Mutating a nanobody against a DUF4325 domain-containing protein

The target is a DUF4325 domain-containing protein, with this sequence: MTEIKILKEAGSFAENKDIAKRIREKKIMPALEAGNPLILDFEGVDSSTQSFIHVLISELIRTNGPNVLDEISFKNCNTTVEKIIKIVVYYMQDTI

The starting binder is a nanobody, numbered sequentially along its chain: EVQLVESGGGLVQPGGSLRLSCAASGRTIDFNSVGWYRQAPGKGRELVAGIRSLSGSTGYADSVKGRFTISRDNAKNTLYLQMNSLRPEDTAVYYCAFSESIGGGIGVANMDYWGQGTLVTVSS

Here is the predicted structure of the unmutated complex.
């Protein structure tokens, strides 16, 4: 099980898209390719943006389908971050 | 103070049916991965059926597919397991559980809160 601490990577306002892309490419994708279940730990993250979350996970969903999220756990999210994740996931599933 | 209380277990003959309930208190569980798990004597806990938080998809152990149905009633904050065509190998303590995480699987390792269990015995 691989754990990524989002506070450490992106700060308490997780909004920088270049950081999101780096996390996806350097940490998330290698862990998924190795068959390791993944924890994205949002402890201490006060807020985020739809663009950050979208960059973080959209390519994964497009390439692998929404079931890739069964391999990714979003832990310790507050209600603000939780809403953003749900919105992004819903948008991706609704896209033709 | 999250609590999960299972009920509905008991003794039933092979081919019979039971409906398990899991009442949650202390928080709502309508947006969490939730499931039913069982432990036979001398064995580890195993997934029986689960509902994933993000996709809403259900997963079942192959041994129960077509016989068991998981459901939830968000208004009552309650998870159910309808067990039909019961077999002696279904004899176990049944637990409900949920994960605090968003996403992830319904496997035993992903669950953070567990009930106390309800015994189901399937015997002639």
């Amino acid at each position: 099980m691989t754990e990524i601490k989002i506070l450490k990577e992106a700060g308490s306002f997780a909004e920088n898209k270049d950081i999101a892309k780096r996390i996806r490419e350097k940490k998330i994708m290698p862990a998924l390719e190795a068959g390791n279940p993944l924890i994205l730990d949002f402890e201490g993250v006060d807020s985020s943006t739809q663009s950050f979350i979208h960059v973080l996970i959209s390519e994964l969903i497009r390439t692998n389908g929404p079931n890739v999220l069964d391999e990714i756990s979003f832990k310790n999210c507050n209600t603000t971050v939780e809403k953003i994740i749900k919105i992004v996931v819903y948008y991706m599933q609704d896209t033709i | 103070e999250v609590q999960l209380v299972e009920s509905g277990g008991g003794l039933v003959q092979p081919g019979g049916s039971l409906r398990l309930s899991c009442a949650a208190s202390g928080r709502t569980i309508d947006f969490n991965s939730v499931g039913w798990y069982r432990q036979a004597p001398g064995k580890g806990r195993e997934l029986v059926a689960g509902i994933r938080s993000l996709s809403g998809s259900t997963g079942y152990a192959d041994s129960v597919k077509g016989r068991f149905t998981i459901s939830r009633d968000n208004a009552k904050n309650t998870l159910y397991l309808q067990m039909n065509s019961l077999r002696p190998e279904d004899t176990a303590v049944y637990y409900c559980a949920f994960s605090e995480s968003i996403g992830g699987g319904i496997g035993v390792a992903n669950m953070d809160y567990w009930g106390q269990g309800t015994l189901v015995t399937v015997s002639s």

Every structure and binding outcome here comes from computation, not measurement.

How would you characterise the binding of Arg52Leu/Leu54Val/Ser101Asn/Gly103Arg, with the starting design as the reference? Prediction: impaired. The model cannot place this candidate reliably. In the reference, CDR2 residue Arg52 forms a salt bridge with the target's Asp70, and Leu54 rests against the target's Leu69 and Val89. Leucine cannot supply that charge and valine has less reach, but the two CDR3 mutations may also contribute.

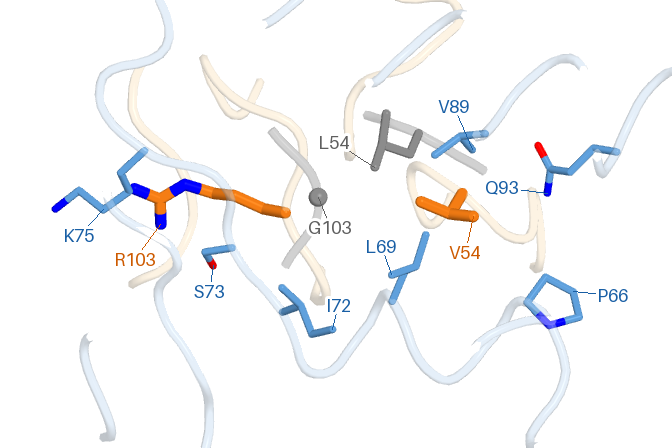
Leu54Val and Gly103Arg near the target's Leu69, Ile72 and Val89, with old side chains gray, new ones orange and target residues blue. Throughout, dashed lines are the polar contacts of just the one model drawn; the text goes by what most predictions agree on, which may be fewer bonds.

Does Ser101Thr/Ile102Met/Gly103Val/Gly104Tyr reduce the binder's hold on the target? Prediction: yes, the hold is reduced, and no dependable complex emerges. This stretch of CDR3 normally meets a target strand backbone to backbone: Ile102 hydrogen-bonds to the target's Phe74, and Gly104 to its Ile72 and nearby Leu69. Bulky replacements for the glycines may obstruct that close approach.

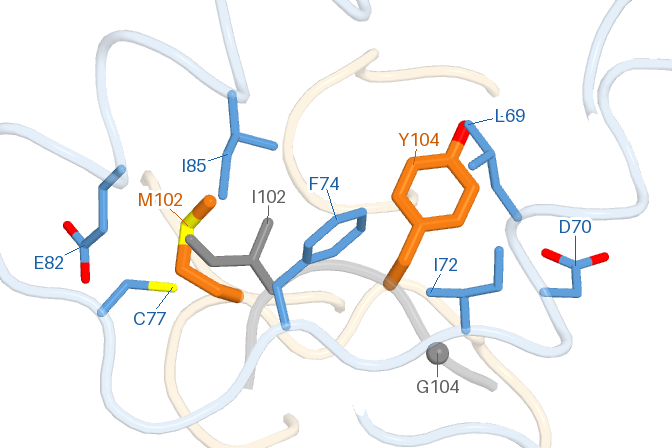
Ile102Met and Gly104Tyr near the target's Leu69, Ile72, Phe74 and Glu82.

Is Ser101Asn/Ile102His a gain, a loss or neutral for binding? Prediction: neutral, so the reference stays. Asn101 lies against the target's Lys75, as serine does. His102 keeps the backbone bond to the target's Phe74 but gives up nestling against that residue, instead touching the target's Cys77 and hydrogen-bonding to its Glu82. The binder's Phe31 also reaches the target's Ile85. These exchanges seem to balance out.

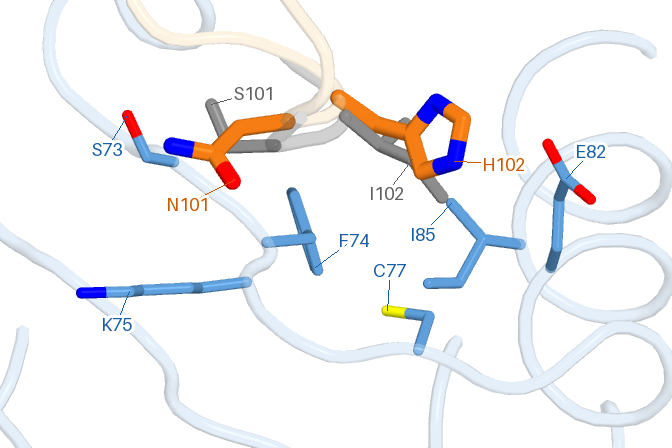
Ile102His and Ser101Asn with the target's Phe74, Lys75, Cys77 and Glu82.

Does Leu54Ile/Ile102Tyr/Gly104Glu/Gly105Asp leave affinity intact? Prediction: no, it drops sharply, with no credible docking. In the reference, Gly105 bonds through its backbone to the target's Asp70. Acids at binder positions 104 and 105 could both crowd the loop and repel that aspartate, though the two reshaped hydrophobic contacts may matter too.

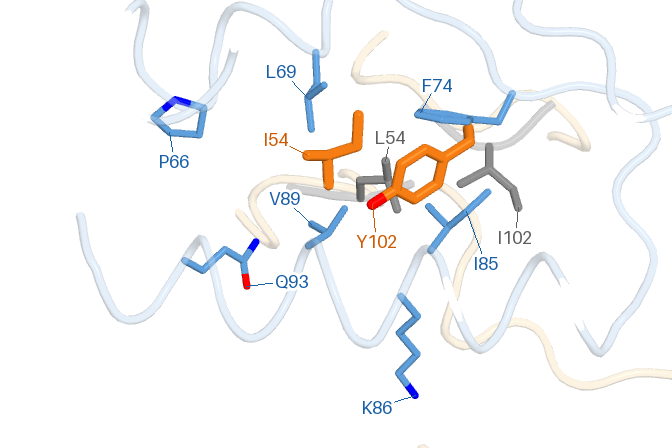
Ile102Tyr and Leu54Ile near the target's Leu69, Phe74, Ile85 and Val89.

Does Ile102Leu/Ala109Ser do anything to binding? Prediction: yes, it strengthens it, and this candidate becomes the reference. Leu102 keeps isoleucine's contacts with the target's Phe74 and Glu82 and extends to Ile85 and Lys86 on a target helix. Leucine branches farther from the backbone, which may suit this space between strand and helix. Position 109, also in CDR3, makes no lasting contact either way, so leucine is the likelier cause, though it is not tested alone.

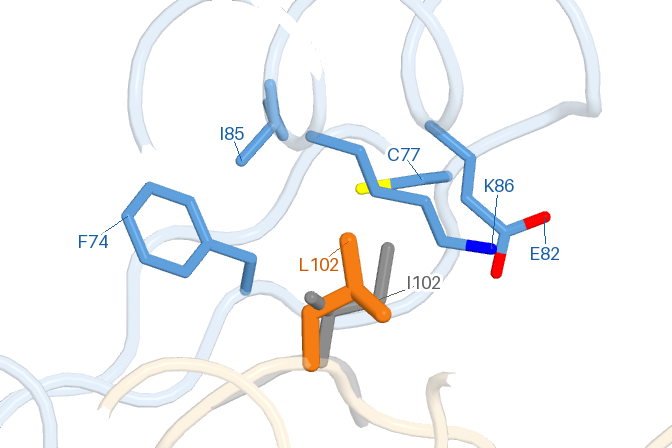
Ile102Leu among the target's Phe74, Glu82, Ile85 and Lys86.

How would you characterise the binding of Arg52Tyr/Gly104Ala? Prediction: impaired, and the binder's position becomes uncertain. Tyrosine cannot reproduce the salt bridge to the target's Asp70, and even a methyl group may be too much where Gly104 meets the target backbone. Either mutation could be responsible.

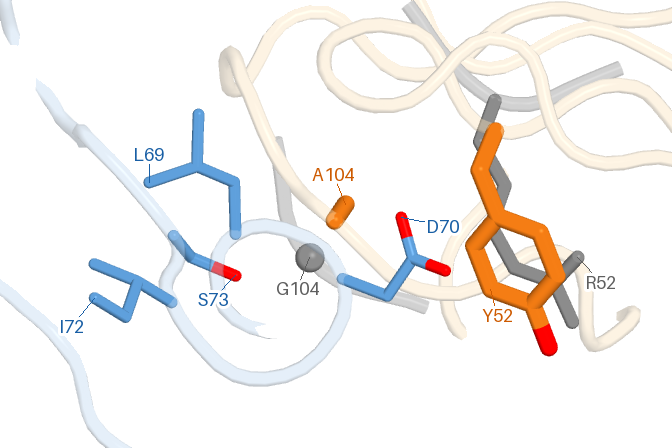
Gly104Ala and Arg52Tyr near the target's Leu69, Asp70 and Ile72.

Does Ser55Tyr/Gly104Tyr loosen the binder's hold? Prediction: yes, it does, and the model finds no convincing arrangement. In the reference, Ser55 in CDR2 hydrogen-bonds to the target's Asp70. Large rings thus replace both a short polar contact and the glycine bonded to the target's Leu69 and Ile72, probably crowding one or both sites.

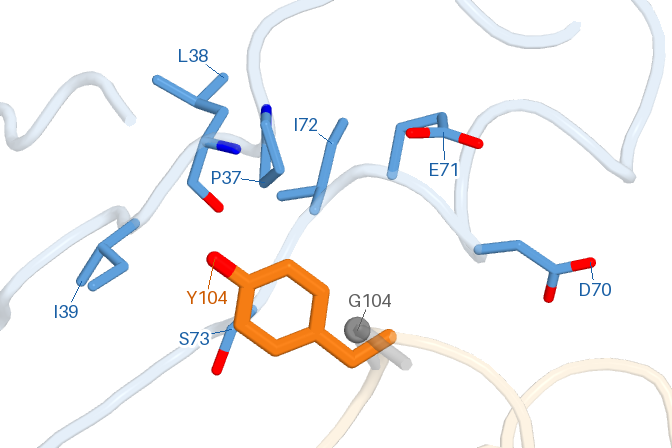
Gly104Tyr near the target's Asp70, Glu71, Ile72 and Ser73.

Would you label Arg52Tyr/Ser101Phe/Leu102Arg/Gly103Leu a gain, a loss or neutral? Prediction: a large loss, without a trustworthy complex. Arg102 brings a charge to where leucine meets the target's hydrophobic Phe74 and Ile85. Both its neighbours grow and Arg52 is gone, so there are several plausible causes.

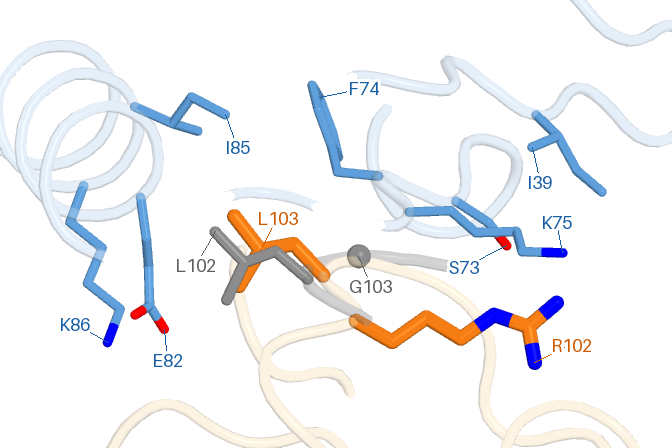
Leu102Arg and Gly103Leu near the target's Ser73, Phe74, Glu82 and Ile85.

Does affinity survive Ser101Glu intact? Prediction: no, it falls steeply, and the binder no longer docks reliably. Ser101 sits against the target's Lys75, so an acid might seem a natural partner. Perhaps a long, charged side chain cannot be accommodated so close to the paired backbones, although no dependable structure shows this.

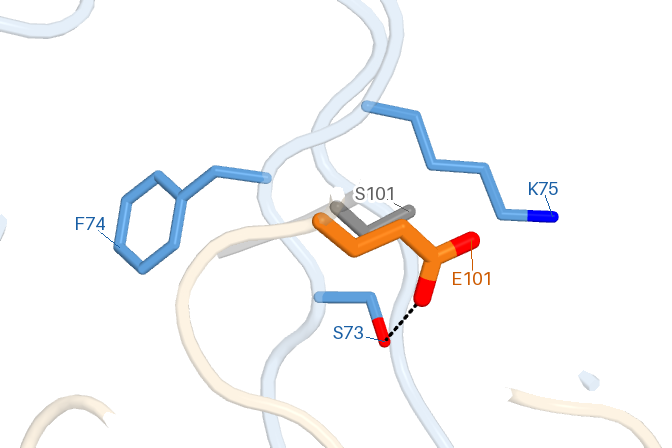
Ser101Glu beside the target's Ser73, Phe74 and Lys75.

Does Leu102Val affect binding at all? Prediction: yes, it weakens it. Valine keeps the backbone bond to the target's Phe74 and still touches its Glu82, but no longer fits against its Phe74, Ile85 or Lys86. This isolated mutation suggests that hydrophobic character needs enough reach to be useful here.

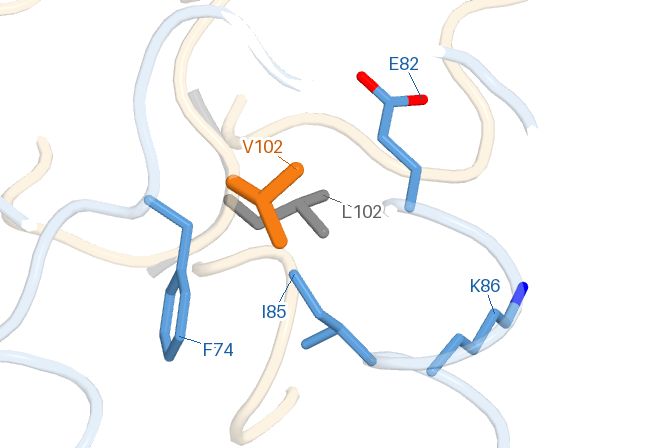
Leu102Val with the target's Phe74, Glu82, Ile85 and Lys86.

How does binding fare with Ser55Asp/Ser101Leu/Leu102Gly/Gly104Asp? Prediction: it is severely impaired, with no reliable placement. Gly102 removes the side chain that spans the target's strand and helix, while Leu101 adds bulk next door. Asp55 and Asp104 both put negative charge near the target's Asp70, where repulsion is plausible.

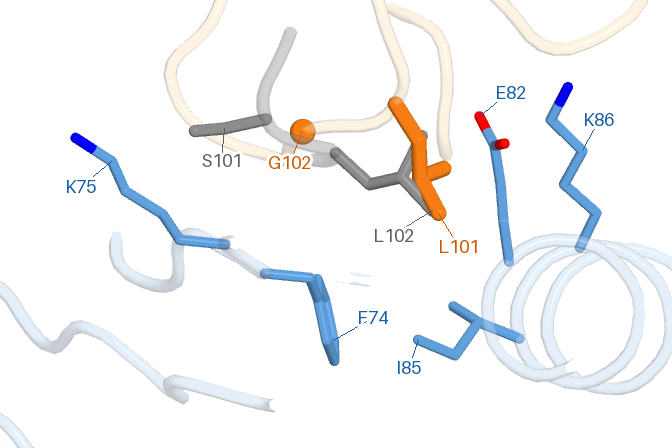
Leu102Gly and Ser101Leu near the target's Phe74, Lys75 and Ile85.

Does Ser101Ala reduce the binder's hold? Prediction: no, the hold becomes firmer, and this candidate is the new reference. Alanine lies against the target's Lys75 just as serine does, so the contacts alone do not explain the gain. A methyl group may be easier to bury against lysine's hydrocarbon stem than a hydroxyl.

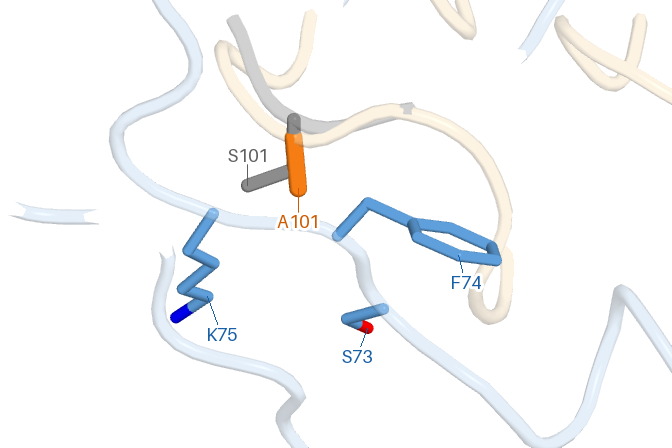
Ser101Ala beside the target's Ser73, Phe74 and Lys75.

Is Phe31Leu/Arg52Asn/Thr58Ile/Ala101Ser a gain, a loss or neutral? Prediction: a loss. In CDR1, Leu31 keeps phenylalanine's contact with the target's Lys86, while Ile58 in CDR2 stays off the interface. Asn52 touches the target's Asp70 without a salt bridge, and the binder's Ser57 gains a hydrogen bond to that aspartate. Leu54 loses a contact it has acquired with the target's Ile85. Ser101 adds a hydrogen bond to the target's Ser73, yet it reverses a favourable mutation, which may account for part of the decline.

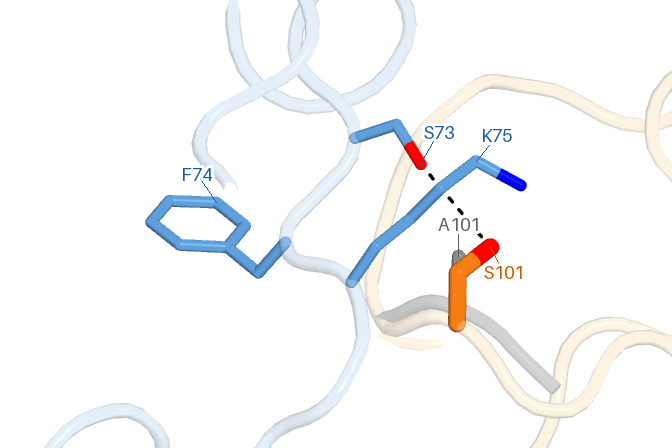
Ala101Ser with the target's Ser73, Phe74 and Lys75.

Does Ser53Thr leave affinity intact? Prediction: no, affinity drops. Neither side chain at this CDR2 position steadily touches the target, but neighbouring Leu54 loses contact with the target's Ile85. A subtle shift of the loop is possible, though the cause is unclear.

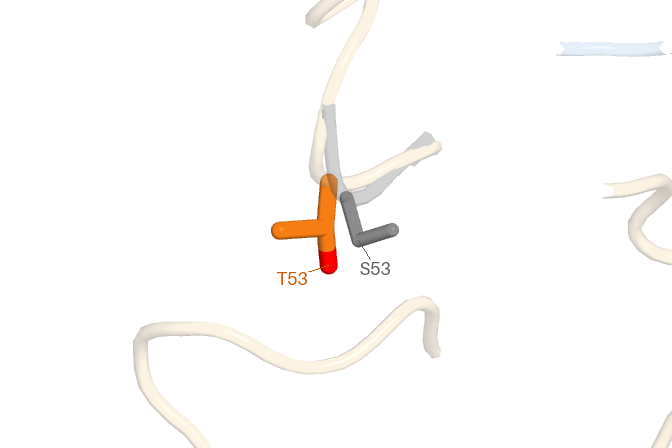
Ser53Thr, with no target residue close enough to be drawn.

Does Ser33Asn/Arg52Asn do anything to binding? Prediction: yes, it strengthens it, and both mutations enter the reference. Position 33 in CDR1 makes no stable contact before or after. Asn52 again gives up the salt bridge while staying against the target's Asp70, and Ser57 again bonds to that residue, perhaps compensating. Leu54 parts from the target's Ile85 here too, so neither that contact nor the salt bridge appears essential.

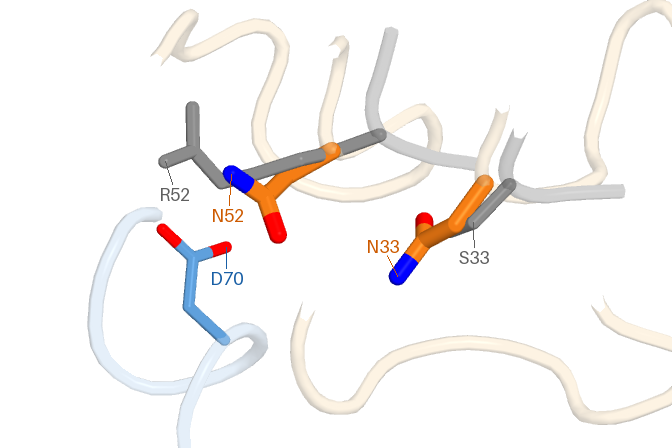
Arg52Asn and Ser33Asn, with the target's Asp70.

How would you characterise the binding of Phe31Val/Gly103Met? Prediction: greatly impaired, with no well-defined complex. Valine shortens the side chain that meets the target's Lys86. Gly103 only grazes the target's Leu69, Ile72 and Ser73, but it sits between the binder's backbone-bonded Leu102 and Gly104, where its flexibility may be needed. The two effects cannot be separated.

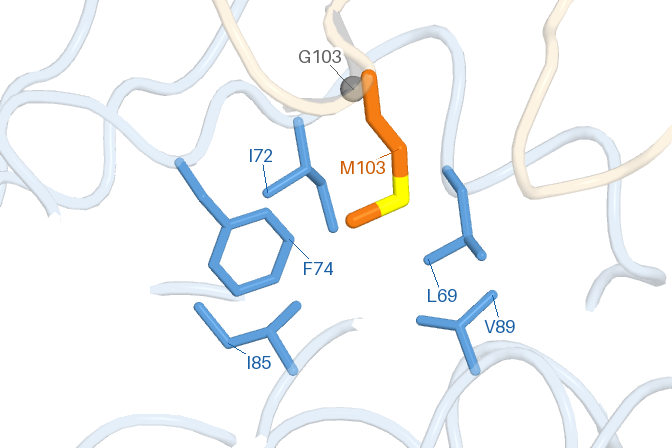
Gly103Met near the target's Leu69, Ile72, Phe74 and Ile85.

Does Asn52His/Ser53Thr/Glu100Leu/Asn110Asp weaken the binder's hold? Prediction: no, it grows firmer, and all four mutations pass into the reference. His52 stays against the target's Asp70 and adds a hydrogen bond to it. Thr53 and the CDR3 residues Leu100 and Asp110 make no sustained contact. Histidine is the most visible explanation, but indirect effects remain possible, and Ser53Thr, unfavourable alone earlier, may simply be carried along.

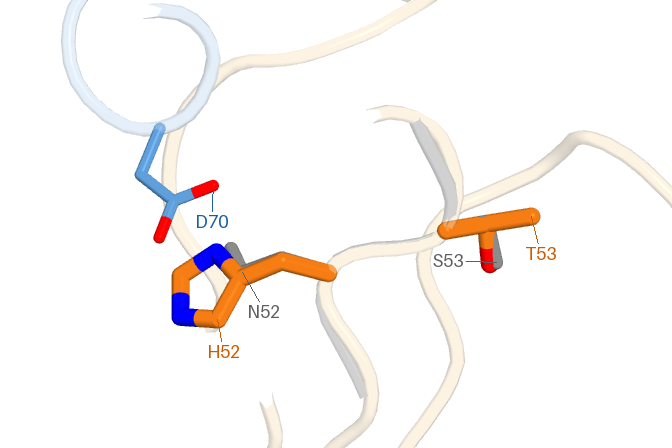
Asn52His and Ser53Thr, with the target's Asp70.

Would you call Phe31Ile/Leu102Ile a gain, a loss or neutral? Prediction: a loss. Ile31 touches the target's Glu82 as well as its Lys86, and the binder's Asp30 gains a salt bridge to that lysine. Ile102 keeps its backbone bond but no longer nestles against the target's Phe74 and Ile85. As with valine, branching near the backbone seems to fill this site less well.

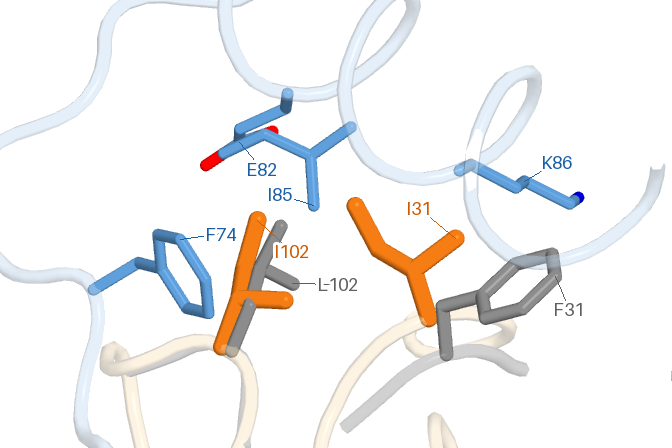
Leu102Ile and Phe31Ile with the target's Phe74, Glu82, Ile85 and Lys86.

Does Phe31Val/Ala101Pro/Gly104Leu/Gly105Leu leave affinity intact? Prediction: no, it drops sharply, and the model cannot settle on a placement. Proline constrains the backbone beside the target's Lys75. The leucines add bulk where Gly104 bonds to the target and Gly105 now only brushes its Asp70 and Ser73. Any of these, or the shorter Val31, could disturb the fit.

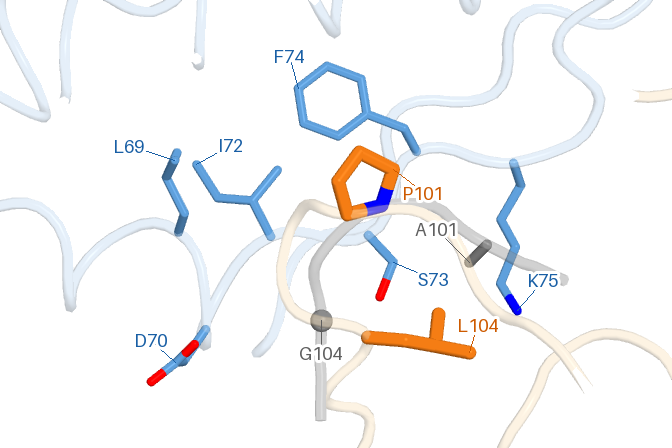
Gly104Leu and Ala101Pro near the target's Leu69, Ile72, Phe74 and Lys75.

The best design carries Ser33Asn/Arg52His/Ser53Thr/Glu100Leu/Ser101Ala/Ile102Leu/Ala109Ser/Asn110Asp. It is predicted to bind far better than the start, through a confidently modelled interface, and has this sequence: EVQLVESGGGLVQPGGSLRLSCAASGRTIDFNNVGWYRQAPGKGRELVAGIHTLSGSTGYADSVKGRFTISRDNAKNTLYLQMNSLRPEDTAVYYCAFSLALGGGIGVSDMDYWGQGTLVTVSS

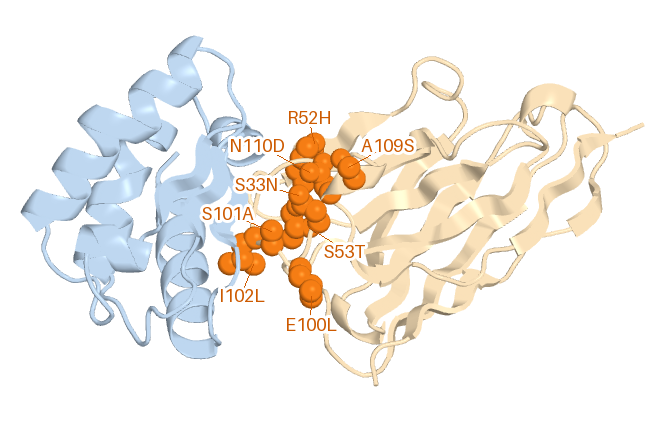
The whole final complex, with the target pale blue, the binder pale orange and side chains that differ from the start as orange spheres.

So what does this target want? The predictions favour a CDR3 that pairs backbone to backbone with the target's Phe74, Ile72 and Leu69. They favour small, nonpolar Ala101 against the target's Lys75, and Leu102 reaching its Phe74, Glu82 and Ile85. Glycines at binder positions 103 to 105 look safest: every candidate replacing one loses reliable docking, though always alongside other mutations.

In CDR2, the predictions favour hydrogen-bond donors around the target's Asp70, supplied by His52, Ser55 and Ser57, with no need for a salt bridge. Ser55 also touches the target's Pro66. Leu54 provides a hydrophobic contact with the target's Leu69, Phe74 and Val89, plus a backbone hydrogen bond to its Gln93, while Phe31 in CDR1 rests on the target's Lys86. The clearest things to avoid are glutamate at binder position 101 and valine at 102. Less certainly, the predictions also argue against bulk in the glycine stretch and acids facing the target's Asp70.